# Designing a minibinder for benzoylsuccinyl-CoA thiolase, one replacement at a time

Benzoylsuccinyl-CoA thiolase is a bacterial enzyme that takes part in the anaerobic breakdown of toluene. The sequence used here may be only one domain of it. The binder is a minibinder of 89 residues.

Target, benzoylsuccinyl-CoA thiolase: MSTTPTAPVIEDWFSHDPEPHLIGTRCKQCATYYFPKQTSFCRNPDCFSSDFDEVPLSRTGKVWSYTKHFYQPPEPFITDGEEFEPYTIVGVELEAEKMMVLGQLAADASFEDLKAGIEMELVIEKLYHRDGTDYMIWKWKPTAS

Starting binder: GELVFKVGDYIVVIEKLSDDDDKDYRIRFHKKNGELVFEGTVDDDDLLVKVDDDNFYIEIDRFFGVPVLRVWTKDFPPVQLLIDDEEER

Here is the predicted structure of the unmutated complex.
């Protein structure tokens, strides 16, 4: 339970309803999936259609790759006053969509426990706090093993 | 450093060309026998590569500051790789 107001860091890229999930796009012509959403043209070089559906994406997948990142994002994404901490980016392959989706590793998970093939589930957690509001983002969390 | 990976029947090599602003990358396509069949550069602009009858759409994107190589083809899921070029501070 939280009494602090929350807001997403980016609107319409993810939702809690009915369970935490990402919102991507799918080409109507060739069925290629995208996240972040692609709405301009399909990157399939034999397609290039501009016709997309917005679709909810699978909530689980397996680690494809990961790296630890030591750079703060450029301004204005630098939060005021707080010391920077390295964070882990995880690429998770979604089986049904046949694509890798990037996200941060959940705060309570350890870089040292990551390896290719570990099952992950999507969660929505605080990324930062600002002006009395917790700003939420999607992250990947290892499922119980 | 260099990253080496497969796309379809090709072996693809990408390397960072300079430490000058994390931009230009050289990308090369080789047949399995090692023959070089395409060489080009990839930066903020996308690249369409044609080798024989095969087409490849290539981009380098940045996700939370991490460069990500993406390669689309007509026949299989896109190849997506994190290009690790971080530096210790």
């Amino acid at each position: 339970m939280s009494t602090t107001p929350t807001a997403p860091v980016i609107e319409d890229w993810f939702s809690h309803d009915p369970e935490p999930h990402l919102i991507g796009t799918r080409c109507k012509q060739c069925a290629t999936y995208y996240f972040p959403k692609q709405t301009s043209f399909c990157r399939n070089p034999d397609c290039f259609s501009s016709d997309f559906d917005e679709v909810p994406l699978s909530r689980t997948g397996k680690v494809w790759s990961y790296t630890k990142h030591f750079y703060q994002p450029p301004e204005p994404f630098i939060t005021d006053g707080e010391e920077f901490e390295p964070y882990t980016i995880v690429g998770v392959e979604l089986e049904a969509e046949k694509m890798m989706v990037l996200g941060q590793l959940a705060a309570d998970a350890s870089f040292e426990d990551l390896k290719a093939g570990i099952e992950m589930e999507l969660v929505i957690e605080k990324l930062y706090h600002r002006d009395g509001t917790d700003y939420m983002i999607w992250k990947w969390k290892p499922t119980a093993s | 450093g260099e990253l080496v990976f497969k796309v379809g029947d090709y072996i693809v090599v990408i390397e960072k060309l300079s430490d000058d602003d994390d931009k230009d990358y050289r990308i090369r396509f080789h047949k399995k026998n090692g023959e070089l069949v395409f060489e080009g550069t990839v930066d903020d602009d996308d690249l369409l590569v044609k080798v024989d009858d095969d087409n490849f759409y290539i981009e380098i994107d940045r996700f939370f500051g991490v460069p990500v190589l993406r390669v689309w083809t007509k026949d299989f899921p896109p190849v997506q790789l994190l290009i690790d070029d971080e530096e210790e501070r």

The site on the target mixes several kinds of surface. Strands supply Tyr34, Thr67, His69, Ile89, Met100 and Leu102, while loops add Trp13, Phe41, Arg43, Pro45, Asp46 and Tyr71. There is plenty of greasy and aromatic surface, but also charge, and exposed backbone in the strands.

The starting binder meets this site largely with its last three strands. Its Tyr57 and Trp72 lie near the target's Arg43, Glu59 forms a salt bridge with that same arginine, and Phe63 and Leu82 reach the target's Leu102. Every structure and every binding effect described below is a computer prediction; none has been measured in a laboratory.

Each variant is compared with the baseline, meaning the best design so far.

## W72Y

Can a smaller aromatic do the work of a tryptophan? Trp72 sits in strand 7 of the binder and packs against the target's Tyr34 and Arg43. W72Y keeps a ring there but shrinks it.

Predicted affinity hardly moves, and the baseline stays as it was. Tyr72 packs on the same two target residues, so an aromatic ring of either size probably suits this spot.

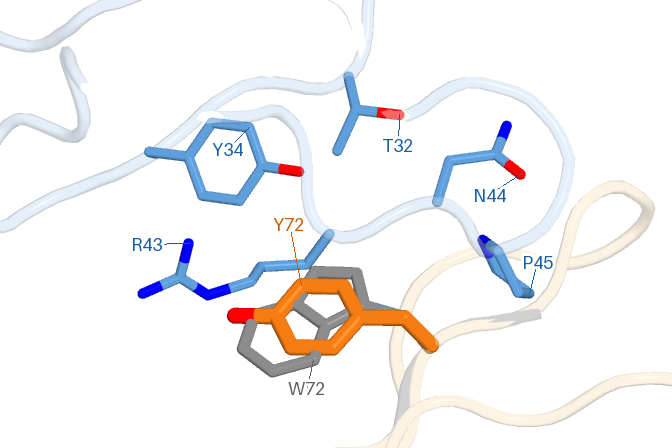
Close-up of W72Y, with the old side chain in gray, the new one in orange and target residues including Tyr34 and Arg43 in blue. These views use one predicted model apiece and draw its polar contacts as dashes; the text follows the consensus of the predictions, so the two can differ.

## K74L

What if a charged loop residue becomes greasy? The binder's Lys74 packs against the target's Asp46, an acidic partner. K74L removes the positive charge and leaves a hydrophobic side chain of middling size.

This variant is a poorer predicted binder, and the baseline is kept. Leu74 touches more of the target, namely Cys30, Asn44 and Asp46, but the binder's Pro77 loses its packing on Lys98. A likely reason is charge: leucine cannot offer Asp46 the attraction that lysine can.

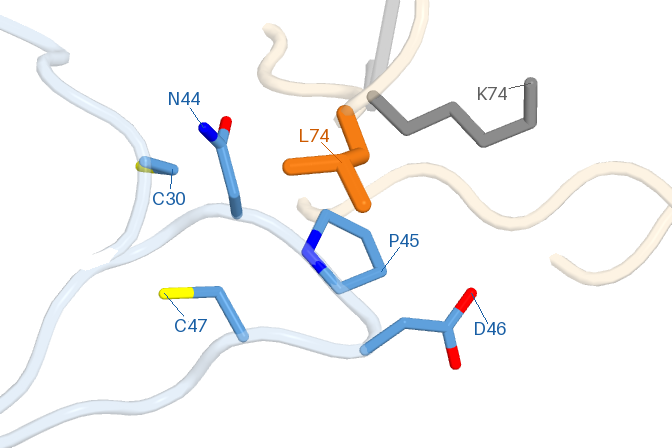
Close-up of K74L beside the target's Cys30, Asn44 and Asp46.

## E86P

Does a loop near the end of the binder tolerate proline? Glu86 makes only slight contact with the target's Tyr71, and E86P swaps its charge for a rigid ring.

By the score, the two designs are about level, so the baseline does not change. Pro86 has no lasting contact with the target. Elsewhere, the binder's Phe63 gains packing on Ile89, and Phe76 on Thr32 and Lys98, yet these additions bring no clear predicted benefit.

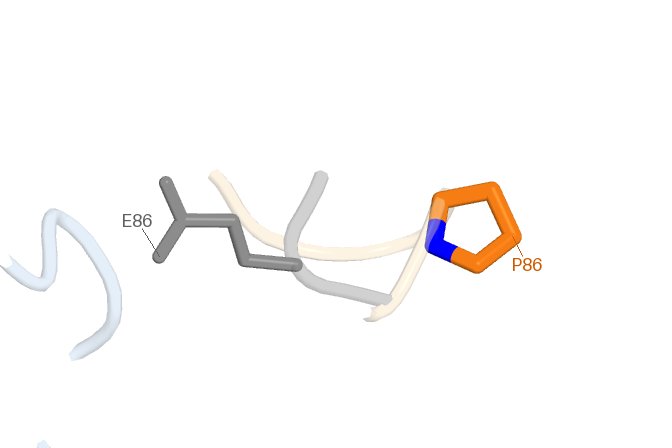
Close-up of E86P, with the old binder laid onto the new pose.

## D52R/T73S

Can two loop positions at the margin be changed together? The binder's Asp52 has no steady contact with the target, and Thr73 only grazes Asn44 and Pro45. D52R reverses a charge, while T73S trims a methyl group.

Computed binding is essentially unchanged, and the baseline stands. Arg52 still finds no partner, and Ser73 just brushes Pro45. Around them, Lys74 gains a salt bridge with the target's Asp46, while Asn55 loses its hydrogen bond to that residue and its packing on Pro45. The gains and losses may roughly cancel.

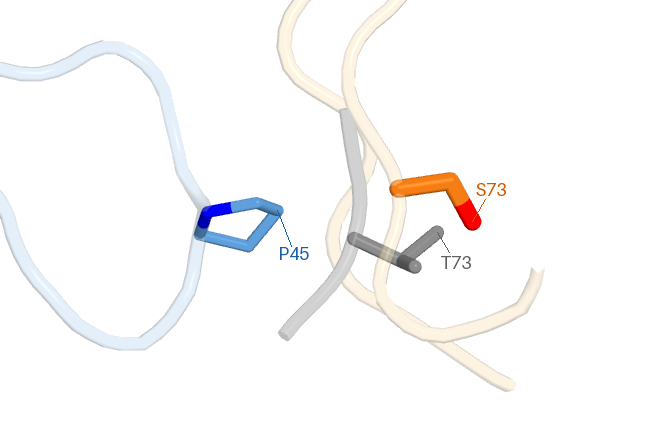
Close-up of T73S near the target's Pro45.

## Y57T/W72Y

How much aromatic surface does the area around Arg43 need? Tyr57, in strand 6 of the binder, packs on the target's Phe41, Arg43 and Phe48. Y57T replaces that ring with a small polar side chain, and W72Y shrinks the neighboring contact with Tyr34 and Arg43.

Predicted affinity falls, and the variant is not carried forward. Thr57 makes a hydrogen bond to the backbone of Arg43 but no longer reaches either phenylalanine. Tyr72 keeps its contacts, and W72Y alone was close to neutral, so suspicion falls on the lost Tyr57 ring, although the two replacements could also act jointly.

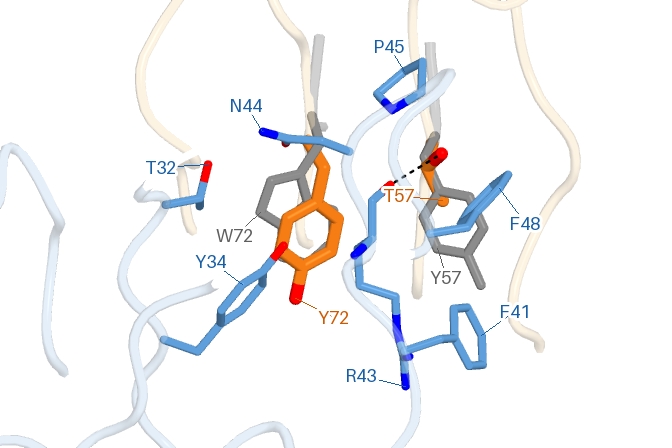
Close-up of W72Y and Y57T, with the target's Tyr34, Phe41, Arg43 and Phe48 among the residues drawn.

## W72Y/P77S

Does the proline at position 77 earn its place? This loop residue of the binder packs on the target's Lys98. P77S makes it smaller and polar, again alongside W72Y at the contact with Tyr34 and Arg43.

The score barely separates this variant from the baseline, which remains in place. Tyr72 holds its two contacts, while Ser77 scarcely meets Lys98. The packing at position 77 therefore seems to contribute little, at least in this pairing.

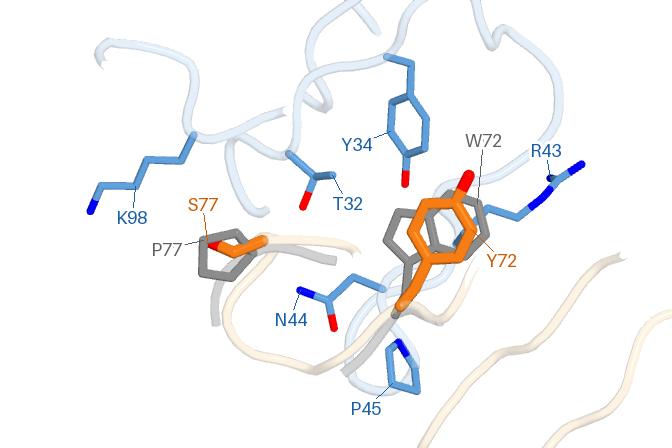
Close-up of W72Y and P77S, with the target's Tyr34, Arg43 and Lys98 among the residues drawn.

## N55D/E87Q

What happens when one charge is added and another removed? The binder's Asn55 packs on Pro45 and hydrogen-bonds to Asp46 of the target. Glu87, in a loop, packs on Tyr71 and bonds to it through its own backbone. N55D introduces an acid; E87Q neutralizes one.

The variant ranks on a par with the baseline, which is retained. Asp55 keeps Pro45 but loses the hydrogen bond to Asp46, as might be expected when two acids meet. Gln87 has no steady contact. The model appears to tolerate these losses, for reasons the contacts do not show.

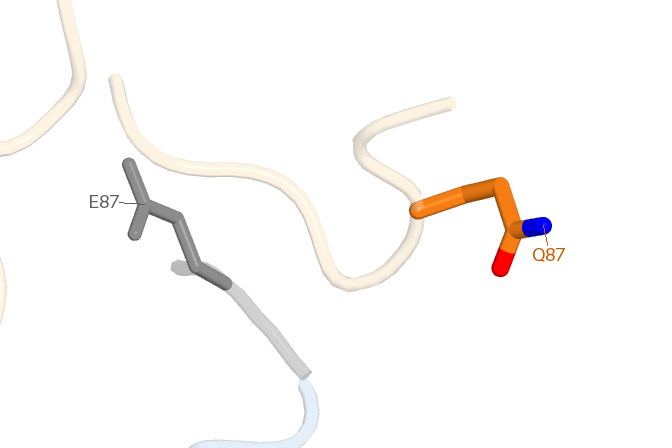
Close-up of E87Q, with the old binder laid onto the new pose.

## L82D/D84A

Could an acid serve better than a greasy residue in the last strand? The binder's Leu82 packs on the target's Thr67 and Leu102, while Asp84, in the loop just beyond, has no steady contact. L82D brings a charge into the interface, and D84A takes one away nearby.

This pair is a better predicted binder and becomes the new baseline. Asp82 still packs on Thr67 and now hydrogen-bonds to His69; Ala84 makes faint contact with that histidine. The binder's Phe64 also gains packing on Val9 and Trp13. A polar partner for His69 is a plausible reason, but the two replacements were not separated.

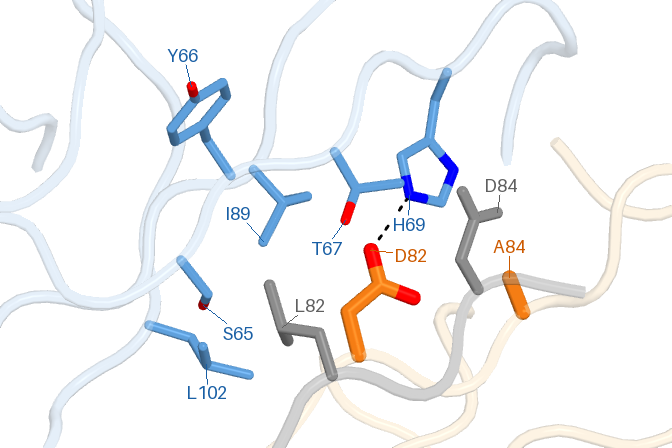
Close-up of L82D and D84A, with the target's Thr67, His69 and Leu102 among the residues drawn.

## P78S

What does a proline cost at the start of a strand? In the updated baseline, Pro78 of the binder lies beside the target's Thr32, Lys98 and Met100 but makes only light contact. P78S puts a small polar residue there.

Computed binding goes up, and P78S joins the baseline. Position 78 now pairs backbone to backbone with Lys98 and Met100. Proline has no backbone N-H to give to a hydrogen bond, whereas serine does, which probably explains why the pairing appears only now.

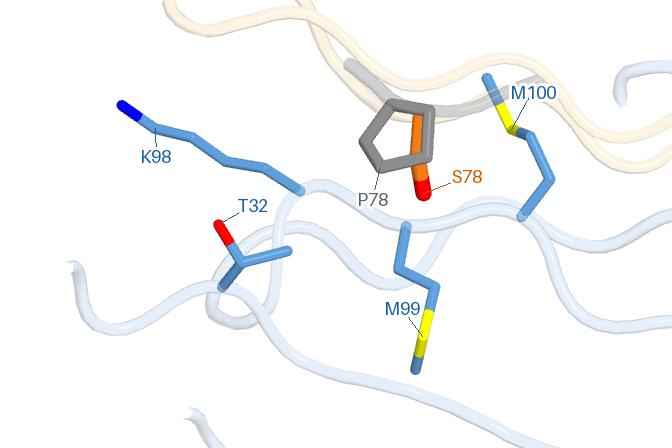
Close-up of P78S, with the target's Thr32, Lys98 and Met100 among the residues drawn.

## D22R/D85L

Are acids that lie away from the target free to change? Neither Asp22 nor Asp85, both in binder loops, has a steady contact. D22R reverses one charge, and D85L turns the other into a hydrophobic side chain.

Predicted affinity drops sharply, so the baseline holds. The new residues touch nothing lasting, but the whole pose shifts, and Tyr57 loses its packing on the target's Phe41 and Arg43. The contacts do not reveal what starts the shift, or which replacement is to blame.

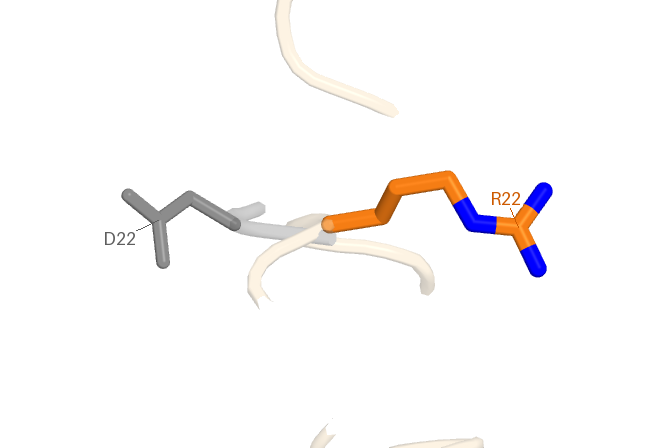
Close-up of D22R, with the old binder laid onto the new pose.

## D52R/V66I

Is there room for a larger side chain in strand 7? The binder's Val66 packs on the target's His69 and Ile89, and V66I adds one carbon. D52R again places a positive charge at a loop position without steady contact.

The variant is inferior by the score and is set aside. Ile66 reaches further, adding Pro73 and Tyr87, and Arg52 hydrogen-bonds to the backbone of Cys42. Meanwhile, Asn55 loses Pro45, Tyr57 loses Phe48 and Phe64 loses Pro76. Those losses may outweigh the gains, but this pair cannot say which replacement causes them.

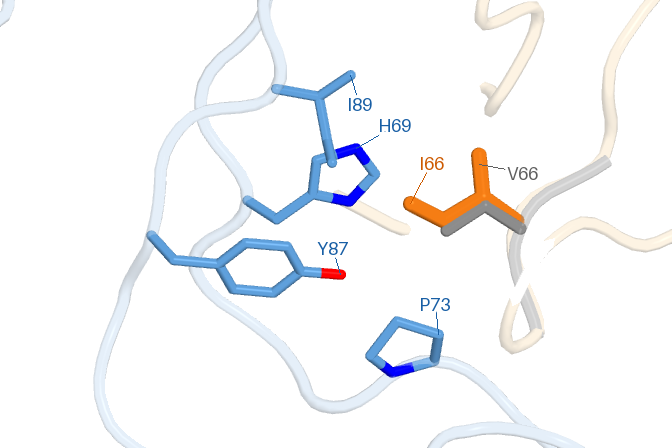
Close-up of V66I beside the target's His69, Pro73, Tyr87 and Ile89.

## D85L

What does the leucine at position 85 do without D22R? Asp85 has no steady contact with the target, and here it alone is replaced.

The result is a far poorer predicted binder, and the baseline is untouched. Leu85 meets nothing on the target either, but Ser78 loses both backbone pairings, with Lys98 and Met100, and Phe63 loses Trp13. D85L is therefore damaging by itself in the model. Why a residue outside the interface has this effect is not clear from the contacts.

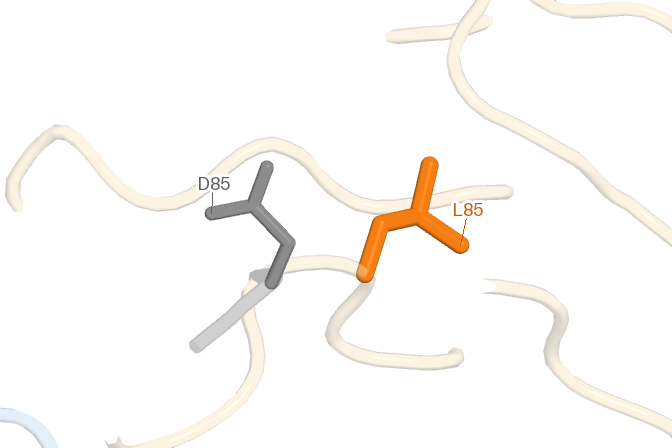
Close-up of D85L, with the old binder laid onto the new pose.

## Q80M/D82Q

Can the polar residues of the last strand be exchanged for others of similar reach? The binder's Gln80 hydrogen-bonds to the backbone of Phe35 and Met100 and packs on Met100 and Leu102. Asp82 packs on Thr67 and hydrogen-bonds to His69. Q80M removes an amide, and D82Q replaces an acid with one.

Computed binding goes down by a wide margin, and the baseline survives. Met80 keeps its packing but loses both hydrogen bonds, as its side chain lacks the amide. Gln82 still bonds to His69 but no longer packs on Thr67. The lost amide at position 80 is a reasonable suspect, though the pair leaves the blame shared.

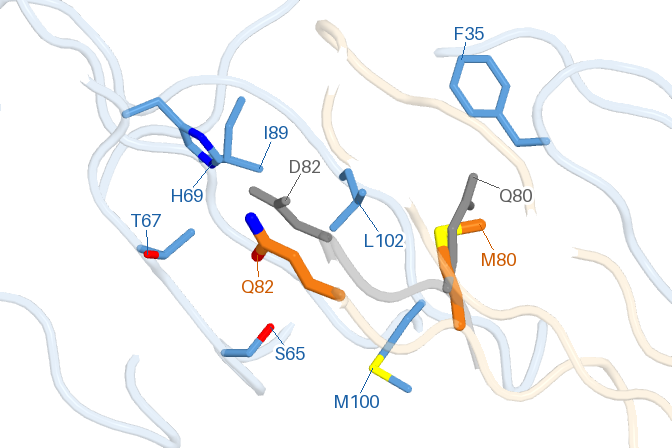
Close-up of Q80M and D82Q, with the target's Phe35, His69, Met100 and Leu102 among the residues drawn.

## R70M/K74S

Can the binder give up two positive charges? Arg70, in strand 7, only grazes the target's Pro36, while Lys74 packs on Asp46. R70M and K74S leave neither position charged.

This variant ranks below the baseline, which continues. Ser74 forms a hydrogen bond to Asp46, but Met70 has no steady contact, and Phe63 loses its packing on Leu102 and Trp138. One possible reason is the missing attraction between lysine and Asp46, which a neutral serine only partly replaces; R70M may also contribute.

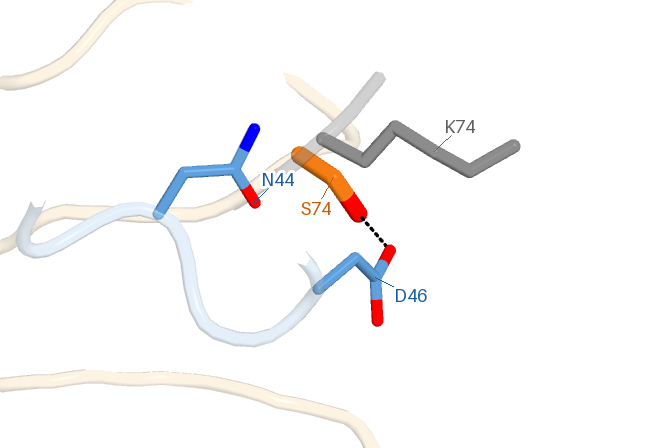
Close-up of K74S beside the target's Asn44 and Asp46.

## V66I

How does the extra carbon at position 66 fare without D52R? Val66 packs on the target's His69 and Ile89, and isoleucine is the only replacement here.

There is next to no difference in predicted affinity, and the baseline stays. Ile66 keeps both contacts and adds Tyr87. Since the larger side chain is tolerated alone, the earlier decline more likely involves D52R, or the combination.

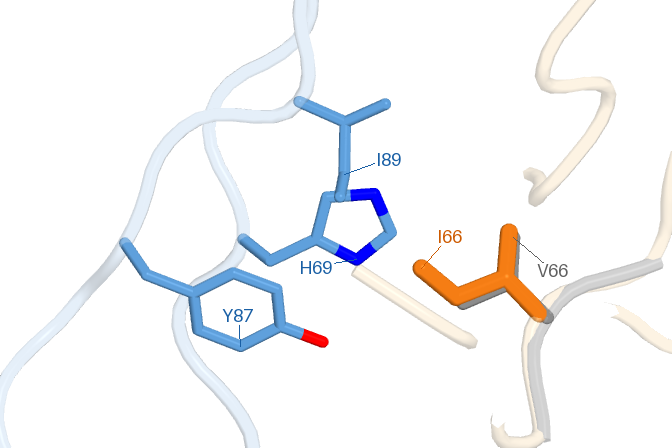
Close-up of V66I beside the target's His69, Tyr87 and Ile89.

## D46N/K74E

What if the charge facing the target's Asp46 is reversed? The binder's Lys74 packs on that residue, and K74E makes it acidic. The binder has an Asp46 of its own, which has no steady contact with the target; D46N neutralizes it.

The predicted loss is large, and the baseline is unchanged. The model no longer settles on a trustworthy arrangement, so there are no new contacts to interpret. An acid facing an acid should repel, which makes K74E a likely contributor, but D46N was not tested separately.

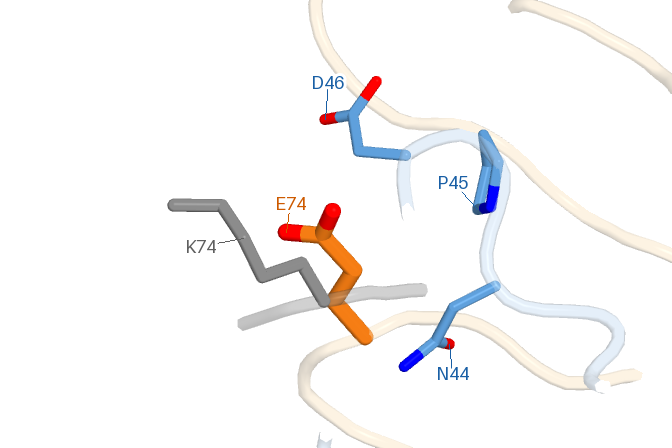
Close-up of K74E near the target's Asn44, Pro45 and Asp46.

## R70N/A84D

Would the acid at position 84 be useful now? Ala84 barely meets the target's His69, and A84D restores the original aspartate. R70N shortens an arginine that only brushes Pro36 and removes its charge.

The variant is far inferior by the score and goes no further. Asp84 actually packs on His69 and hydrogen-bonds to it, yet Gln80 loses its contacts with Met100, and Arg89 its packing on His69. A second acid beside Asp82 may be unwelcome, but the role of R70N remains open.

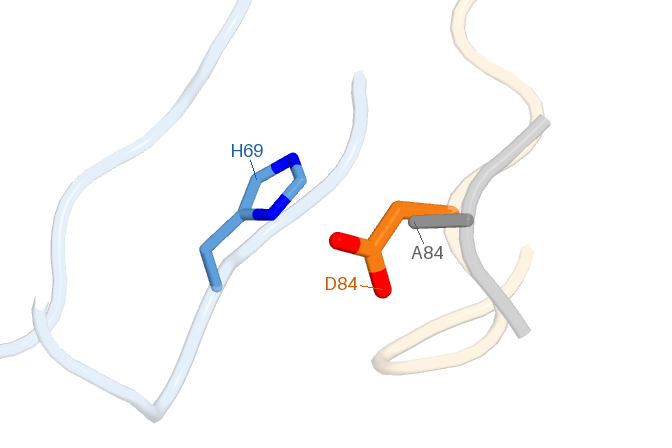
Close-up of A84D beside the target's His69.

## F64Y

Does a hydroxyl group fit among the aromatics? The binder's Phe64, in a loop, packs on the target's Trp13, Pro76, Phe77 and Trp138. F64Y keeps the ring and adds a polar tip.

The outcome is close to a tie, so the baseline stands. Tyr64 holds on to Phe77 and exchanges its other partners for Ile89, Gln104 and Ile137. Either aromatic can apparently find enough surface to pack on here.

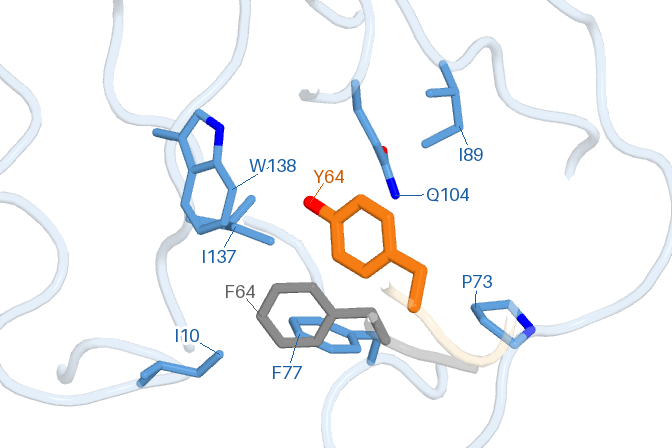
Close-up of F64Y, with the target's Phe77, Ile89, Gln104 and Ile137 among the residues drawn.

## The best design

The overall best is the starting binder with L82D/D84A and P78S. It ranks far above the start by the score, and its modelled interface is confident.

Final binder: GELVFKVGDYIVVIEKLSDDDDKDYRIRFHKKNGELVFEGTVDDDDLLVKVDDDNFYIEIDRFFGVPVLRVWTKDFPSVQLDIADEEER

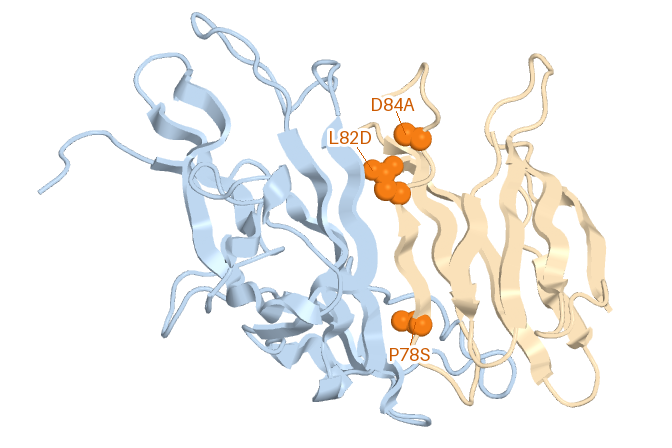
The whole final complex, with the target in pale blue, the binder in pale orange and the side chains that differ from the start as orange spheres.

## What this target wants from a binder

The predictions favor aromatic packing around the target's Arg43. Position 72 accepts tryptophan or tyrosine, while position 57 probably needs its large ring, since threonine there came with a decline. Glu59 supplies a salt bridge to the same arginine and was never varied. Near Trp13 and Phe77, position 64 accepts either phenylalanine or tyrosine, and position 66 takes valine or isoleucine.

Opposite the target's Asp46, the predictions favor lysine at position 74. Leucine alone is worse there, and serine and glutamate both appear in weaker variants, although each came with a second change.

The last strand needs polar groups and a free backbone. Position 78 should not be proline, so that it can pair with Lys98 and Met100. Glutamine at position 80 can reach the target's backbone, and aspartate at position 82 can bond to His69; both look worth keeping, though neither was tested alone. Alanine at position 84 arrived with that aspartate, and restoring the acid coincided with a large loss.

Finally, contact counting is a poor guide. Asp85 touches nothing, yet leucine there is heavily penalized, while several variants gain contacts without gaining predicted affinity. It is safest to leave Asp85 alone and to judge a replacement by its effect on the whole pose.